Target, a LysR family transcriptional regulator from Hyphomicrobiales (possibly a single domain of it): MDAEALNTFLTVYRQRGFSNAARVLNRTQPAISHRISLLEQELGIPLFERMSTGIALSQAGRVLLPYP

Starting binder, a 125-residue nanobody: QVQLVESGGGVVQPGRSLRLSCAASGSISGIRLLGWYRQAPGKQRELVASIAIDGSYTNYADSVKGRFTISRDNSKNTMYLQMNSLKPEDTAVYYCYALVIRGLDASSAGYGFYWGQGTQVTVSS

A model of the two together, with the target as the first chain:
Amino acid sequence: MDAEALNTFLTVYRQRGFSNAARVLNRTQPAISHRISLLEQELGIPLFERMSTGIALSQAGRVLLPYP
Amino acid sequence: QVQLVESGGGVVQPGRSLRLSCAASGSISGIRLLGWYRQAPGKQRELVASIAIDGSYTNYADSVKGRFTISRDNSKNTMYLQMNSLKPEDTAVYYCYALVIRGLDASSAGYGFYWGQGTQVTVSS
């Protein structure tokens, strides 16, 4: 696991979506989604929850935020 | 800096139990996630179990659910892995790990991922 993976997580969080994060990072949405999925597998925690209206930070995902 | 030291590994017969310990020292106040990985000879490293420092989340690999239990003792800065009903396929080097986060926001955050030296667990008759 490296700093770029964690930066991708923070970008998805800050931009409120995989599409927005993909645009900011100059990547495709599937590439961003895949990188997040790999990070979730590596850490053993879900980071985001998919909802009909979009994505939300999971309770476990709060562990990775720099502040409470 | 965080140092992690594993202990409790050994050679046991199938069906027996072992308890692994991971003692954390150094700058431990920033630890957010703790867990165990294992790596068997010729295989990829795999996650065994993880626990959030605040107790809000635990996770287990399907292959160990119901047999292994992760726990913490904050008074001793120690994490444990209780391994019951051991099988030959549990044979591996077991590593503890810690994810540490420092900083007040994402642009200034420091992230660190620390590993112990590993402890060998061998299950055979």
């Amino acid at each position: 696991m490296d700093a770029e993976a964690l930066n991708t997580f923070l970008t998805v969080y800050r931009q409120r979506g995989f599409s927005n994060a993909a645009r900011v990072l100059n990547r495709t949405q599937p590439a961003i989604s895949h990188r997040i999925s790999l990070l979730e597998q590596e850490l053993g925690i879900p980071l985001f929850e998919r909802m009909s209206t979009g994505i939300a930070l999971s309770q476990a995902g709060r562990v990775l935020l720099p502040y409470p | 800096q965080v140092q992690l030291v594993e202990s409790g590994g050994g050679v046991v017969q199938p069906g027996r139990s072992l308890r692994l310990s991971c003692a954390a020292s150094g700058s431990i106040s920033g630890i957010r996630l703790l867990g165990w990985y294992r790596q068997a000879p010729g295989k990829q490293r795999e996650l065994v179990a993880s626990i959030a420092i605040d107790g809000s989340y635990t996770n287990y690999a399907d292959s160990v659910k119901g047999r292994f239990t992760i726990s913490r003792d904050n008074s001793k800065n120690t994490m444990y892995l209780q391994m019951n009903s051991l099988k030959p396929e549990d044979t591996a080097v077991y590593y503890c790990y810690a994810l540490v986060i420092r900083g007040l926001d994402a642009s200034s955050a420091g992230y660190g991922f620390y590993w112990g030296q590993g402890t060998q667990v061998t299950v055979s008759s």

The site is largely hydrophobic. It takes in the target's N-terminal stretch from Met1 to Arg14, the helix end and loop around Leu43 to Pro46, and the C-terminal segment from Ala60 to Tyr67. The starting nanobody meets the latter two regions with CDR1 and CDR2, while CDR3 reaches target Met1, Leu6, Leu10, Leu43, Leu64 and Pro66. Numbering is sequential along each chain and follows no antibody scheme.

All structures and outcomes here are computed predictions, and none has been tested experimentally. Each trial is compared with the template, the best design so far, which is initially the starting nanobody.

Trial 1, p.Leu33Glu/p.Tyr57Gln/p.Ile101Tyr, is predicted to weaken binding. In the template, binder Leu33 rests on target Leu43, Tyr57 on Ile45, Pro46 and Ala60, and Ile101 on Leu64 and Pro66. The variant cannot be placed reliably. More polar side chains may suit these nonpolar surfaces poorly, but no single substitution can be blamed.

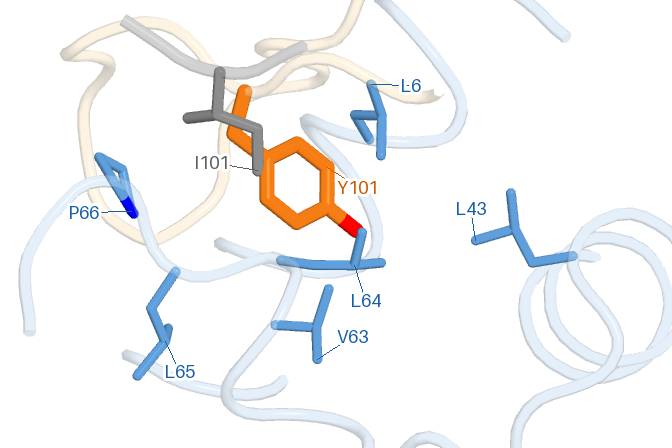
p.Ile101Tyr near target Leu64 and Pro66, with the variant laid onto the template's pose; in close-ups, old side chains are gray, new ones orange and target residues blue. Only one of the repeated predictions is pictured each time, with dashes for its possible hydrogen bonds; only those that persist from model to model count as bonds in the text.

Trial 2, p.Ser56Asp, leaves predicted binding about the same. Binder Ser56 in CDR2 only grazes target Gln59, and aspartate finds no lasting partner. Contacts elsewhere come and go with no net benefit, so serine stays.

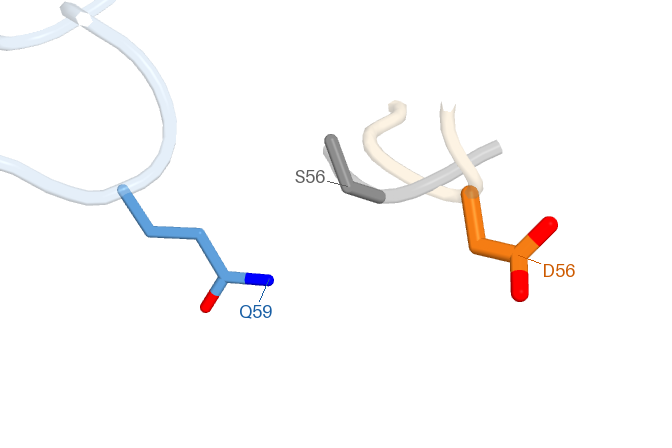
p.Ser56Asp beside target Gln59.

In trial 3, p.Arg32Ile, predicted binding is weaker. Binder Arg32 in CDR1 hydrogen-bonds to the backbone of target Val63 and Leu65, which an isoleucine side chain cannot do. That loss may matter in this template, although the variant's pose is too uncertain to show it.

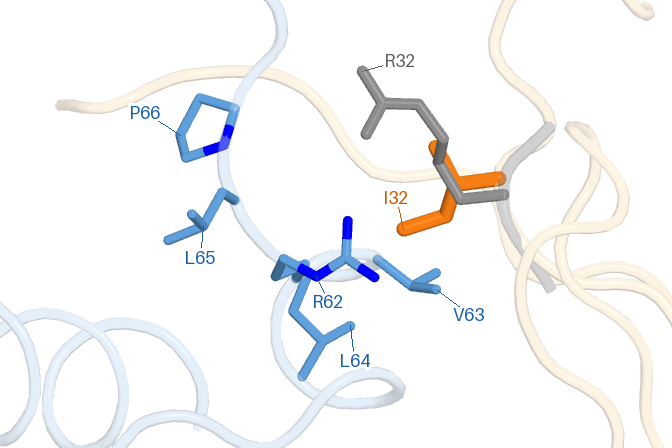
p.Arg32Ile with target residues Arg62 to Pro66.

Trial 4, p.Arg32Trp/p.Leu33Phe/p.Leu99Asn, is predicted to weaken binding. Bulky rings replace the binder residues facing the target's Val63 and Leu65 backbone and Leu43, while a polar amide replaces the leucine against target Leu64. Crowding or lost hydrophobic contact could be responsible, but there is no dependable pose to inspect. The template stands.

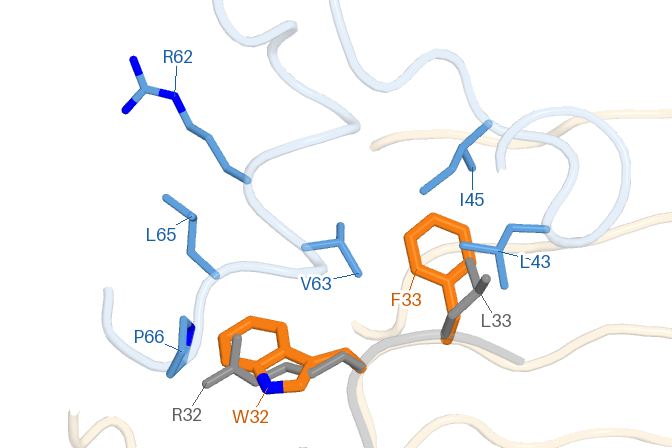
p.Arg32Trp/p.Leu33Phe near target Leu43, Val63 and Leu65, with the variant laid onto the template's pose.

Trial 5, p.Tyr57Phe/p.Asp105Glu/p.Ala106Ile, makes little difference to predicted binding. Binder Phe57 lacks the tyrosine's hydrogen bond to target Gly44 and its contact with Pro46, but keeps Ile45 and Ala60 and adds Gln59 and Val63. In CDR3, Glu105 loses a faint contact with target Pro66 and Tyr67, and residue 106 trades target Leu10 for Asn7. Gains and losses may cancel, and none of the substitutions is kept.

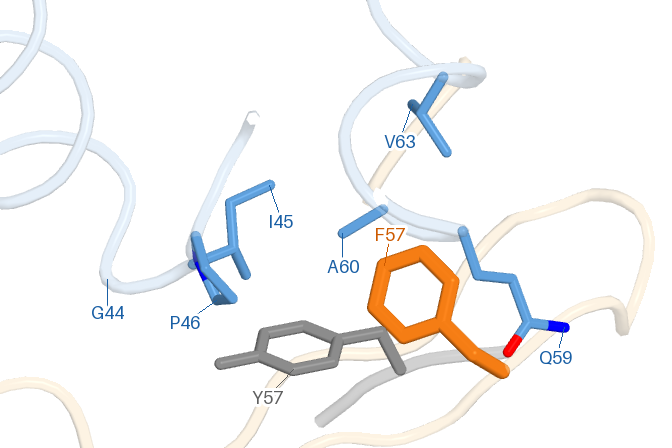
p.Tyr57Phe among target Gly44, Ile45, Pro46, Gln59, Ala60 and Val63.

With p.Ala52Leu in trial 6, predicted binding is much stronger. Binder Ala52 in CDR2 hardly reaches target Val63, whereas leucine sits against both Ala60 and Val63. The pose shifts, bringing binder Arg32 onto target Leu64, Tyr37 onto Met1 and Asp54 onto Val63. Binder Tyr57 leaves Ala60, and Asn59 and Tyr111 lose their hydrogen bonds to the target backbone. Filling a hydrophobic gap appears to outweigh these losses. This variant becomes the template.

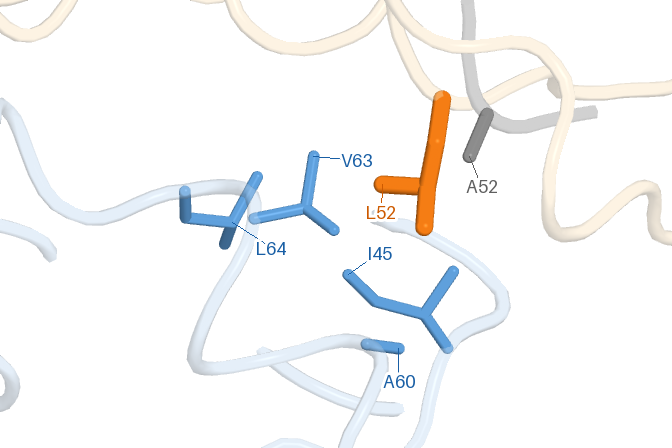
p.Ala52Leu with target Ile45, Ala60, Val63 and Leu64.

Trial 7, p.Arg32Gly, is predicted to weaken binding. Binder Arg32 now lies against target Leu64, and glycine retains only a slight touch on Val63 and Leu64. A new contact between binder Ile101 and target Phe9 apparently does not compensate, and arginine stays.

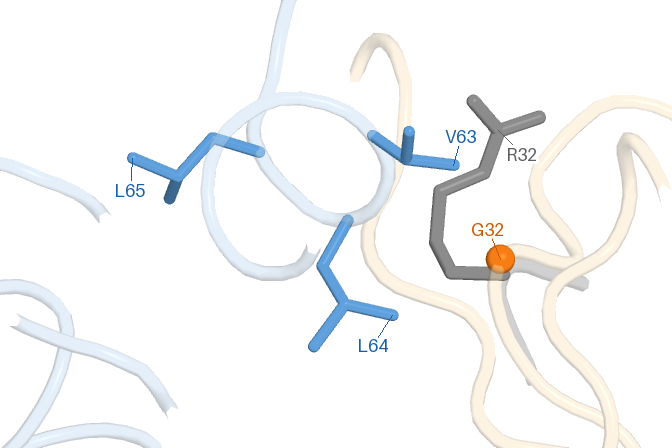
p.Arg32Gly beside target Val63, Leu64 and Leu65.

Predicted binding is much weaker in trial 8, p.Gly30Tyr/p.Tyr57Arg/p.Arg102Ser. Binder residue 30 stays clear of the target, Arg57 meets target Ile45 and Pro46 as the tyrosine does, and Ser102 brushes Pro66 as the arginine does. These contacts do not explain so large a drop.

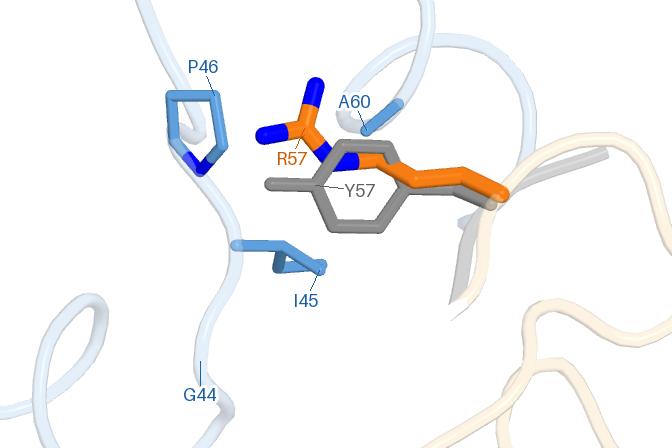
p.Tyr57Arg with target Gly44, Ile45, Pro46 and Ala60.

Trial 9 takes p.Tyr57Arg alone, and predicted binding is weaker. Arginine keeps target Pro46 but loses Ile45, even as binder Leu33 picks up Ile45 and Asn59 regains its hydrogen bond to Gly44. A flat aromatic ring probably covers this nonpolar patch better than a flexible, charged chain. Tyr57 remains.

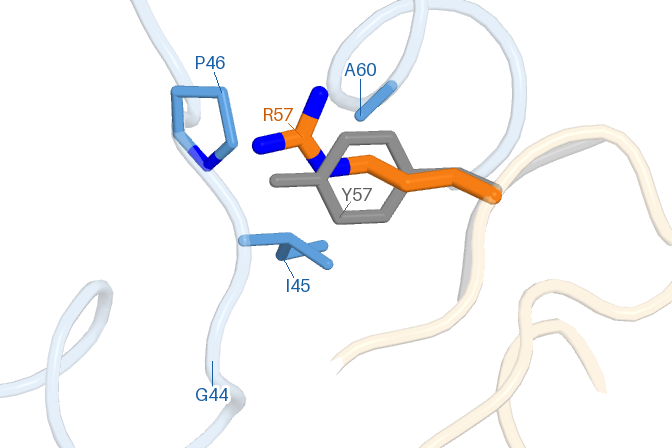
p.Tyr57Arg on its own, near target Gly44, Ile45, Pro46 and Ala60.

Trial 10 takes p.Arg102Ser alone, which is predicted to weaken binding. Binder Arg102 in CDR3 has only a marginal contact with target Pro66, and serine has none that persists. Elsewhere, binder Arg32 gains target Val63, but Asp54 loses Val63, Tyr97 loses Met1 and Leu104 loses Tyr13. The arginine may act indirectly, perhaps through the shape of the loop, and it is retained.

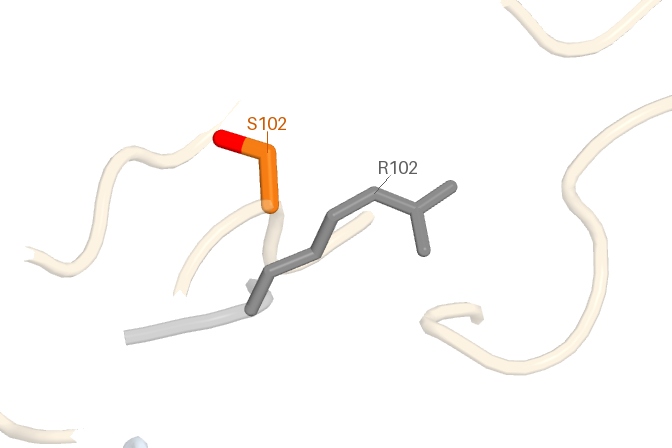
p.Arg102Ser, with the old binder laid onto the new pose and no target residue near enough to draw.

Trial 11, p.Tyr97Phe/p.Asp105Tyr/p.Tyr111Thr, is predicted to strengthen binding. Binder Phe97 preserves the contact with target Met1. Tyr105 lies against target Arg14, which aspartate scarcely reaches, and an aromatic face is a good chemical partner for arginine. The smaller Thr111 largely withdraws from target Leu6, while binder Ala106 gains that contact. The credit cannot be divided among these CDR3 substitutions, and all three enter the template.

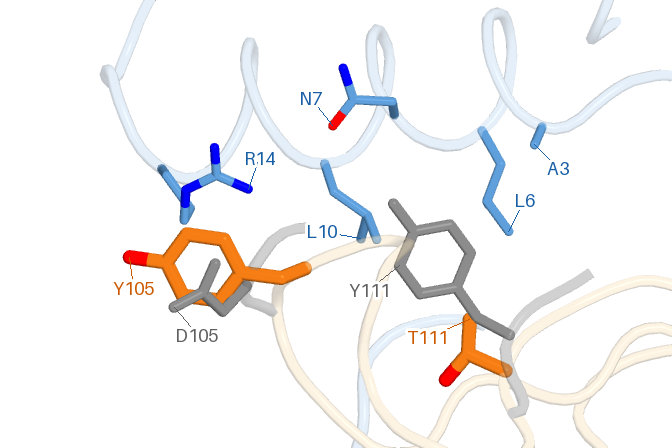
p.Asp105Tyr and p.Tyr111Thr with target Ala3, Leu6, Asn7, Leu10 and Arg14.

In trial 12, p.Gly30Tyr, predicted binding is essentially unchanged. Neither residue engages the target from this CDR1 position, and binder Ala106 loses its contact with target Leu6. The ring is not kept. Although the template now differs, this result suggests that the drop in trial 8 comes mainly from the other two substitutions.

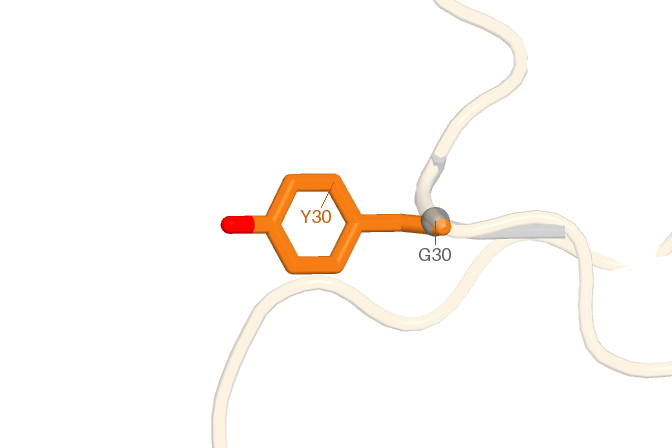
p.Gly30Tyr, with no target residue close enough to draw.

Trial 13 returns to p.Arg32Gly, and predicted binding is stronger. Binder Arg32 gives up a hydrogen bond to the backbone of target Val63 and its contact with Leu64, leaving glycine just within reach of both. Binder Leu33 gains target Ile45, and Ile101 moves from Leu64 to Leu65. The same substitution is predicted to weaken binding in trial 7, and the templates differ only by the CDR3 changes of trial 11. Those may let neighbouring residues use the freed space, though the contacts alone do not explain the reversal. Gly32 joins the template.

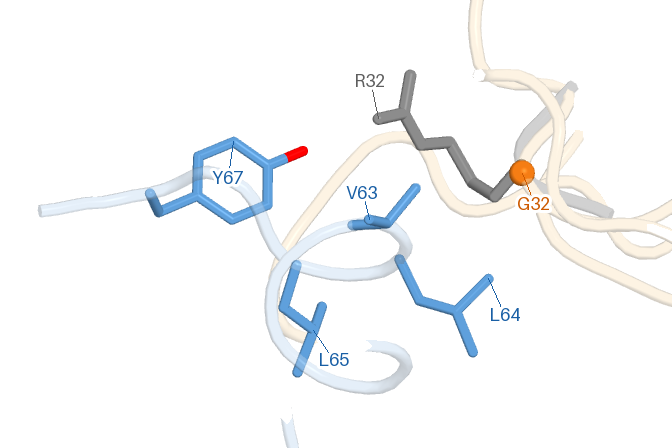
p.Arg32Gly beside target Val63, Leu64, Leu65 and Tyr67.

Trial 14, p.Ile53Val, has no clear effect on predicted binding. Both side chains merely skim target Val63 from CDR2, so the missing methyl group seems to matter little. Binder Leu52 adds a contact with target Leu64, but the template is unchanged.

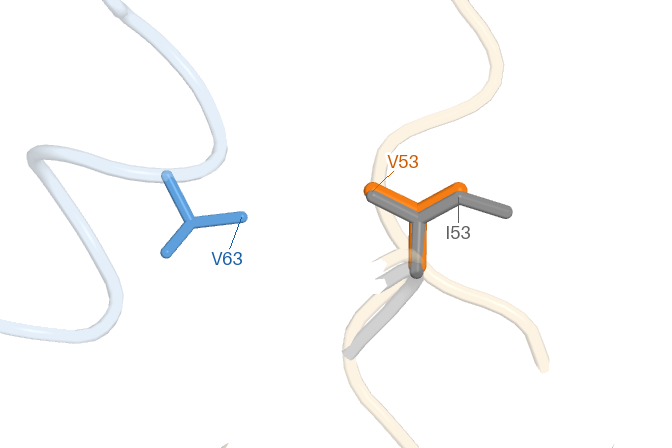
p.Ile53Val next to target Val63.

Trial 15, p.Leu52His/p.Phe97Met/p.Leu99Ile, is predicted to weaken binding sharply. Binder His52 holds target Val63 but loses Ala60, Met97 stays on Met1, and Ile99 abandons Leu6 and Leu64 for Leu43. Among other rearrangements, binder Asp54 loses Val63, Tyr57 loses Pro46, and Ile101 exchanges Leu6 for Leu10 and Leu64. A polar ring at 52 and altered branching at 99 are both plausible causes, but neither is isolated. All three are dropped.

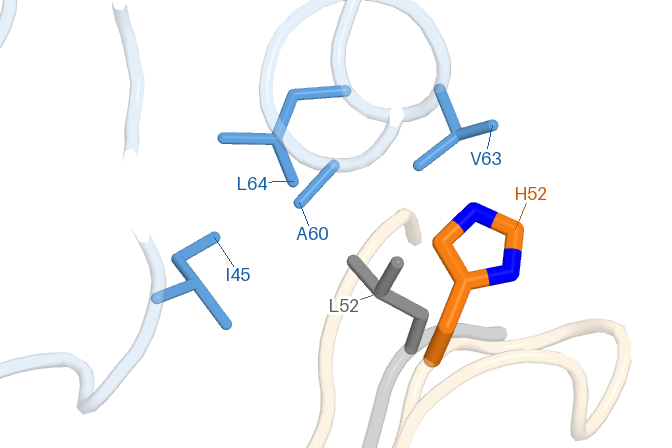
p.Leu52His with target Ile45, Ala60, Val63 and Leu64.

With p.Gly103Ala in trial 16, predicted binding holds about level. The backbone hydrogen bond from binder Gly103 to target Tyr67 gives way to light contact with Leu10 and Pro66. Binder Ile101 gains Leu10, and Leu104 gains Leu65 and Pro66, which may offset the lost bond. Glycine stays.

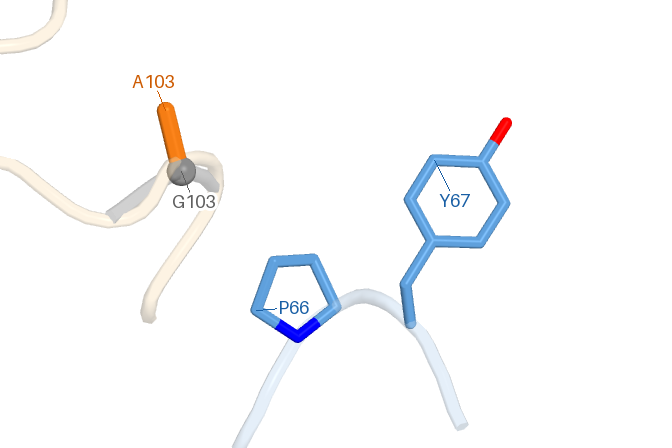
p.Gly103Ala near target Pro66 and Tyr67.

Trial 17, p.Asn59Ser, leaves predicted binding much as it is. Serine keeps this CDR2 position against target Gly44 and adds a hydrogen bond to its backbone, while binder Phe113 gains target Leu43. The extra bond may do little more than replace one to water, and Asn59 is retained.

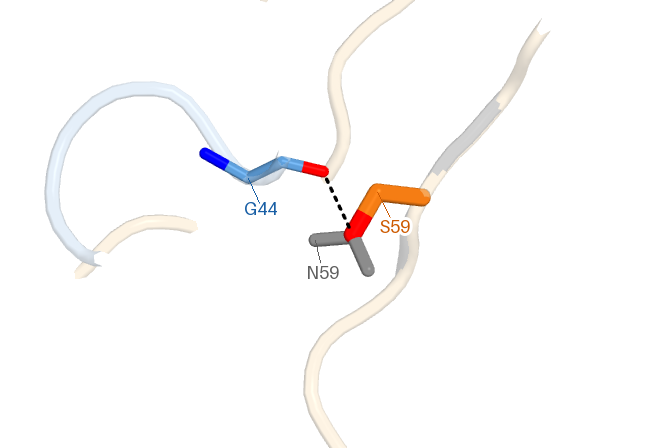
p.Asn59Ser beside target Gly44.

In trial 18, p.Leu52Ala, predicted binding is weaker. Alanine loses target Ala60 and only just reaches Val63. Binder Tyr57 returns to Ala60, Asn59 hydrogen-bonds to Gly44 and Ile101 gains Leu10, without making up the difference. This reversal of trial 6 supports the inference that leucine fills a useful hydrophobic space, and Leu52 stays.

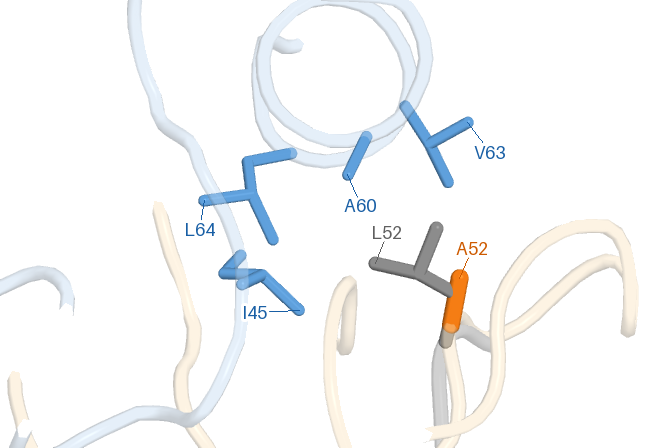
p.Leu52Ala with target Ile45, Ala60, Val63 and Leu64.

Trial 19, p.Ser29Ala, does not appreciably change predicted binding. Neither side chain makes a lasting contact with the target from this part of CDR1, so the hydroxyl appears dispensable. The template is kept.

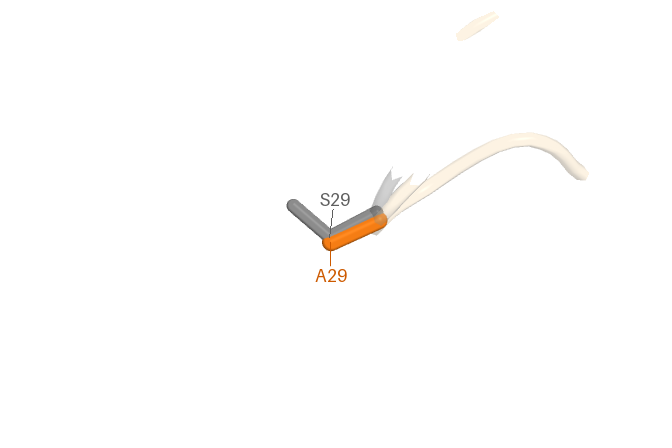
p.Ser29Ala, with no target residue within drawing range.

The best design is the variant from trial 13, carrying p.Arg32Gly/p.Ala52Leu/p.Tyr97Phe/p.Asp105Tyr/p.Tyr111Thr. Its predicted binding is much stronger than that of the starting nanobody, and its interface is modelled with confidence.

Final sequence: QVQLVESGGGVVQPGRSLRLSCAASGSISGIGLLGWYRQAPGKQRELVASILIDGSYTNYADSVKGRFTISRDNSKNTMYLQMNSLKPEDTAVYYCFALVIRGLYASSAGTGFYWGQGTQVTVSS

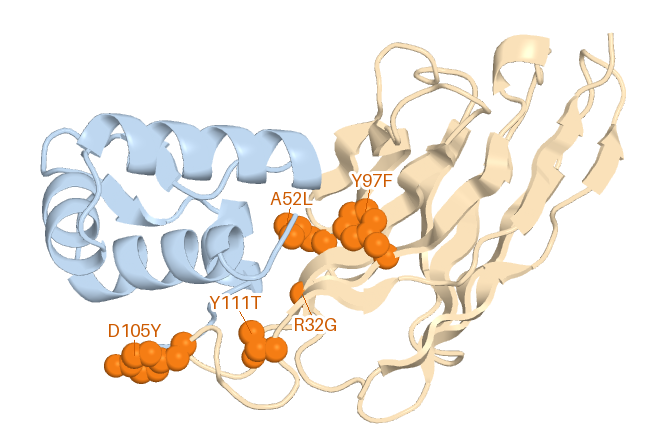
The whole final complex, with the target pale blue, the binder pale orange and side chains that differ from the start shown as orange spheres.

The predictions favor a binder that covers this target's hydrophobic surface with well-fitted nonpolar side chains. The clearest preference is for leucine at binder position 52, against target Ala60 and Val63. Beside it, an aromatic residue at 57 suits target Ile45 and Pro46, and binder Leu33 covers Leu43 and Ile45.

In CDR3, the favored design places Leu99 and Ile101 against target Leu6, Leu64 and Leu65, and Leu104 against Tyr13, Arg14 and Tyr67. Binder Tyr37, Phe97, Phe113 and Trp115 surround target Met1. Phe97, Tyr105 on target Arg14, and the small Thr111 are supported only as a set, and glycine at 32 is favored only with that set present. Hydrogen bonds from binder Tyr37 and Ser50 to the backbone of target Glu42 and Leu43 accompany this packing, though extra hydrogen bonding at 59 brings no predicted gain.

The predictions argue against alanine at binder position 52, arginine at 57 and serine at 102, and against isoleucine at 32 in the starting design. Polar replacements at 33, 52, 99 and 101 also look unfavorable, but they appear only in combinations. Positions 29, 30, 53 and 56 lie at or beyond the edge of the interface, where the substitutions tried make little predicted difference.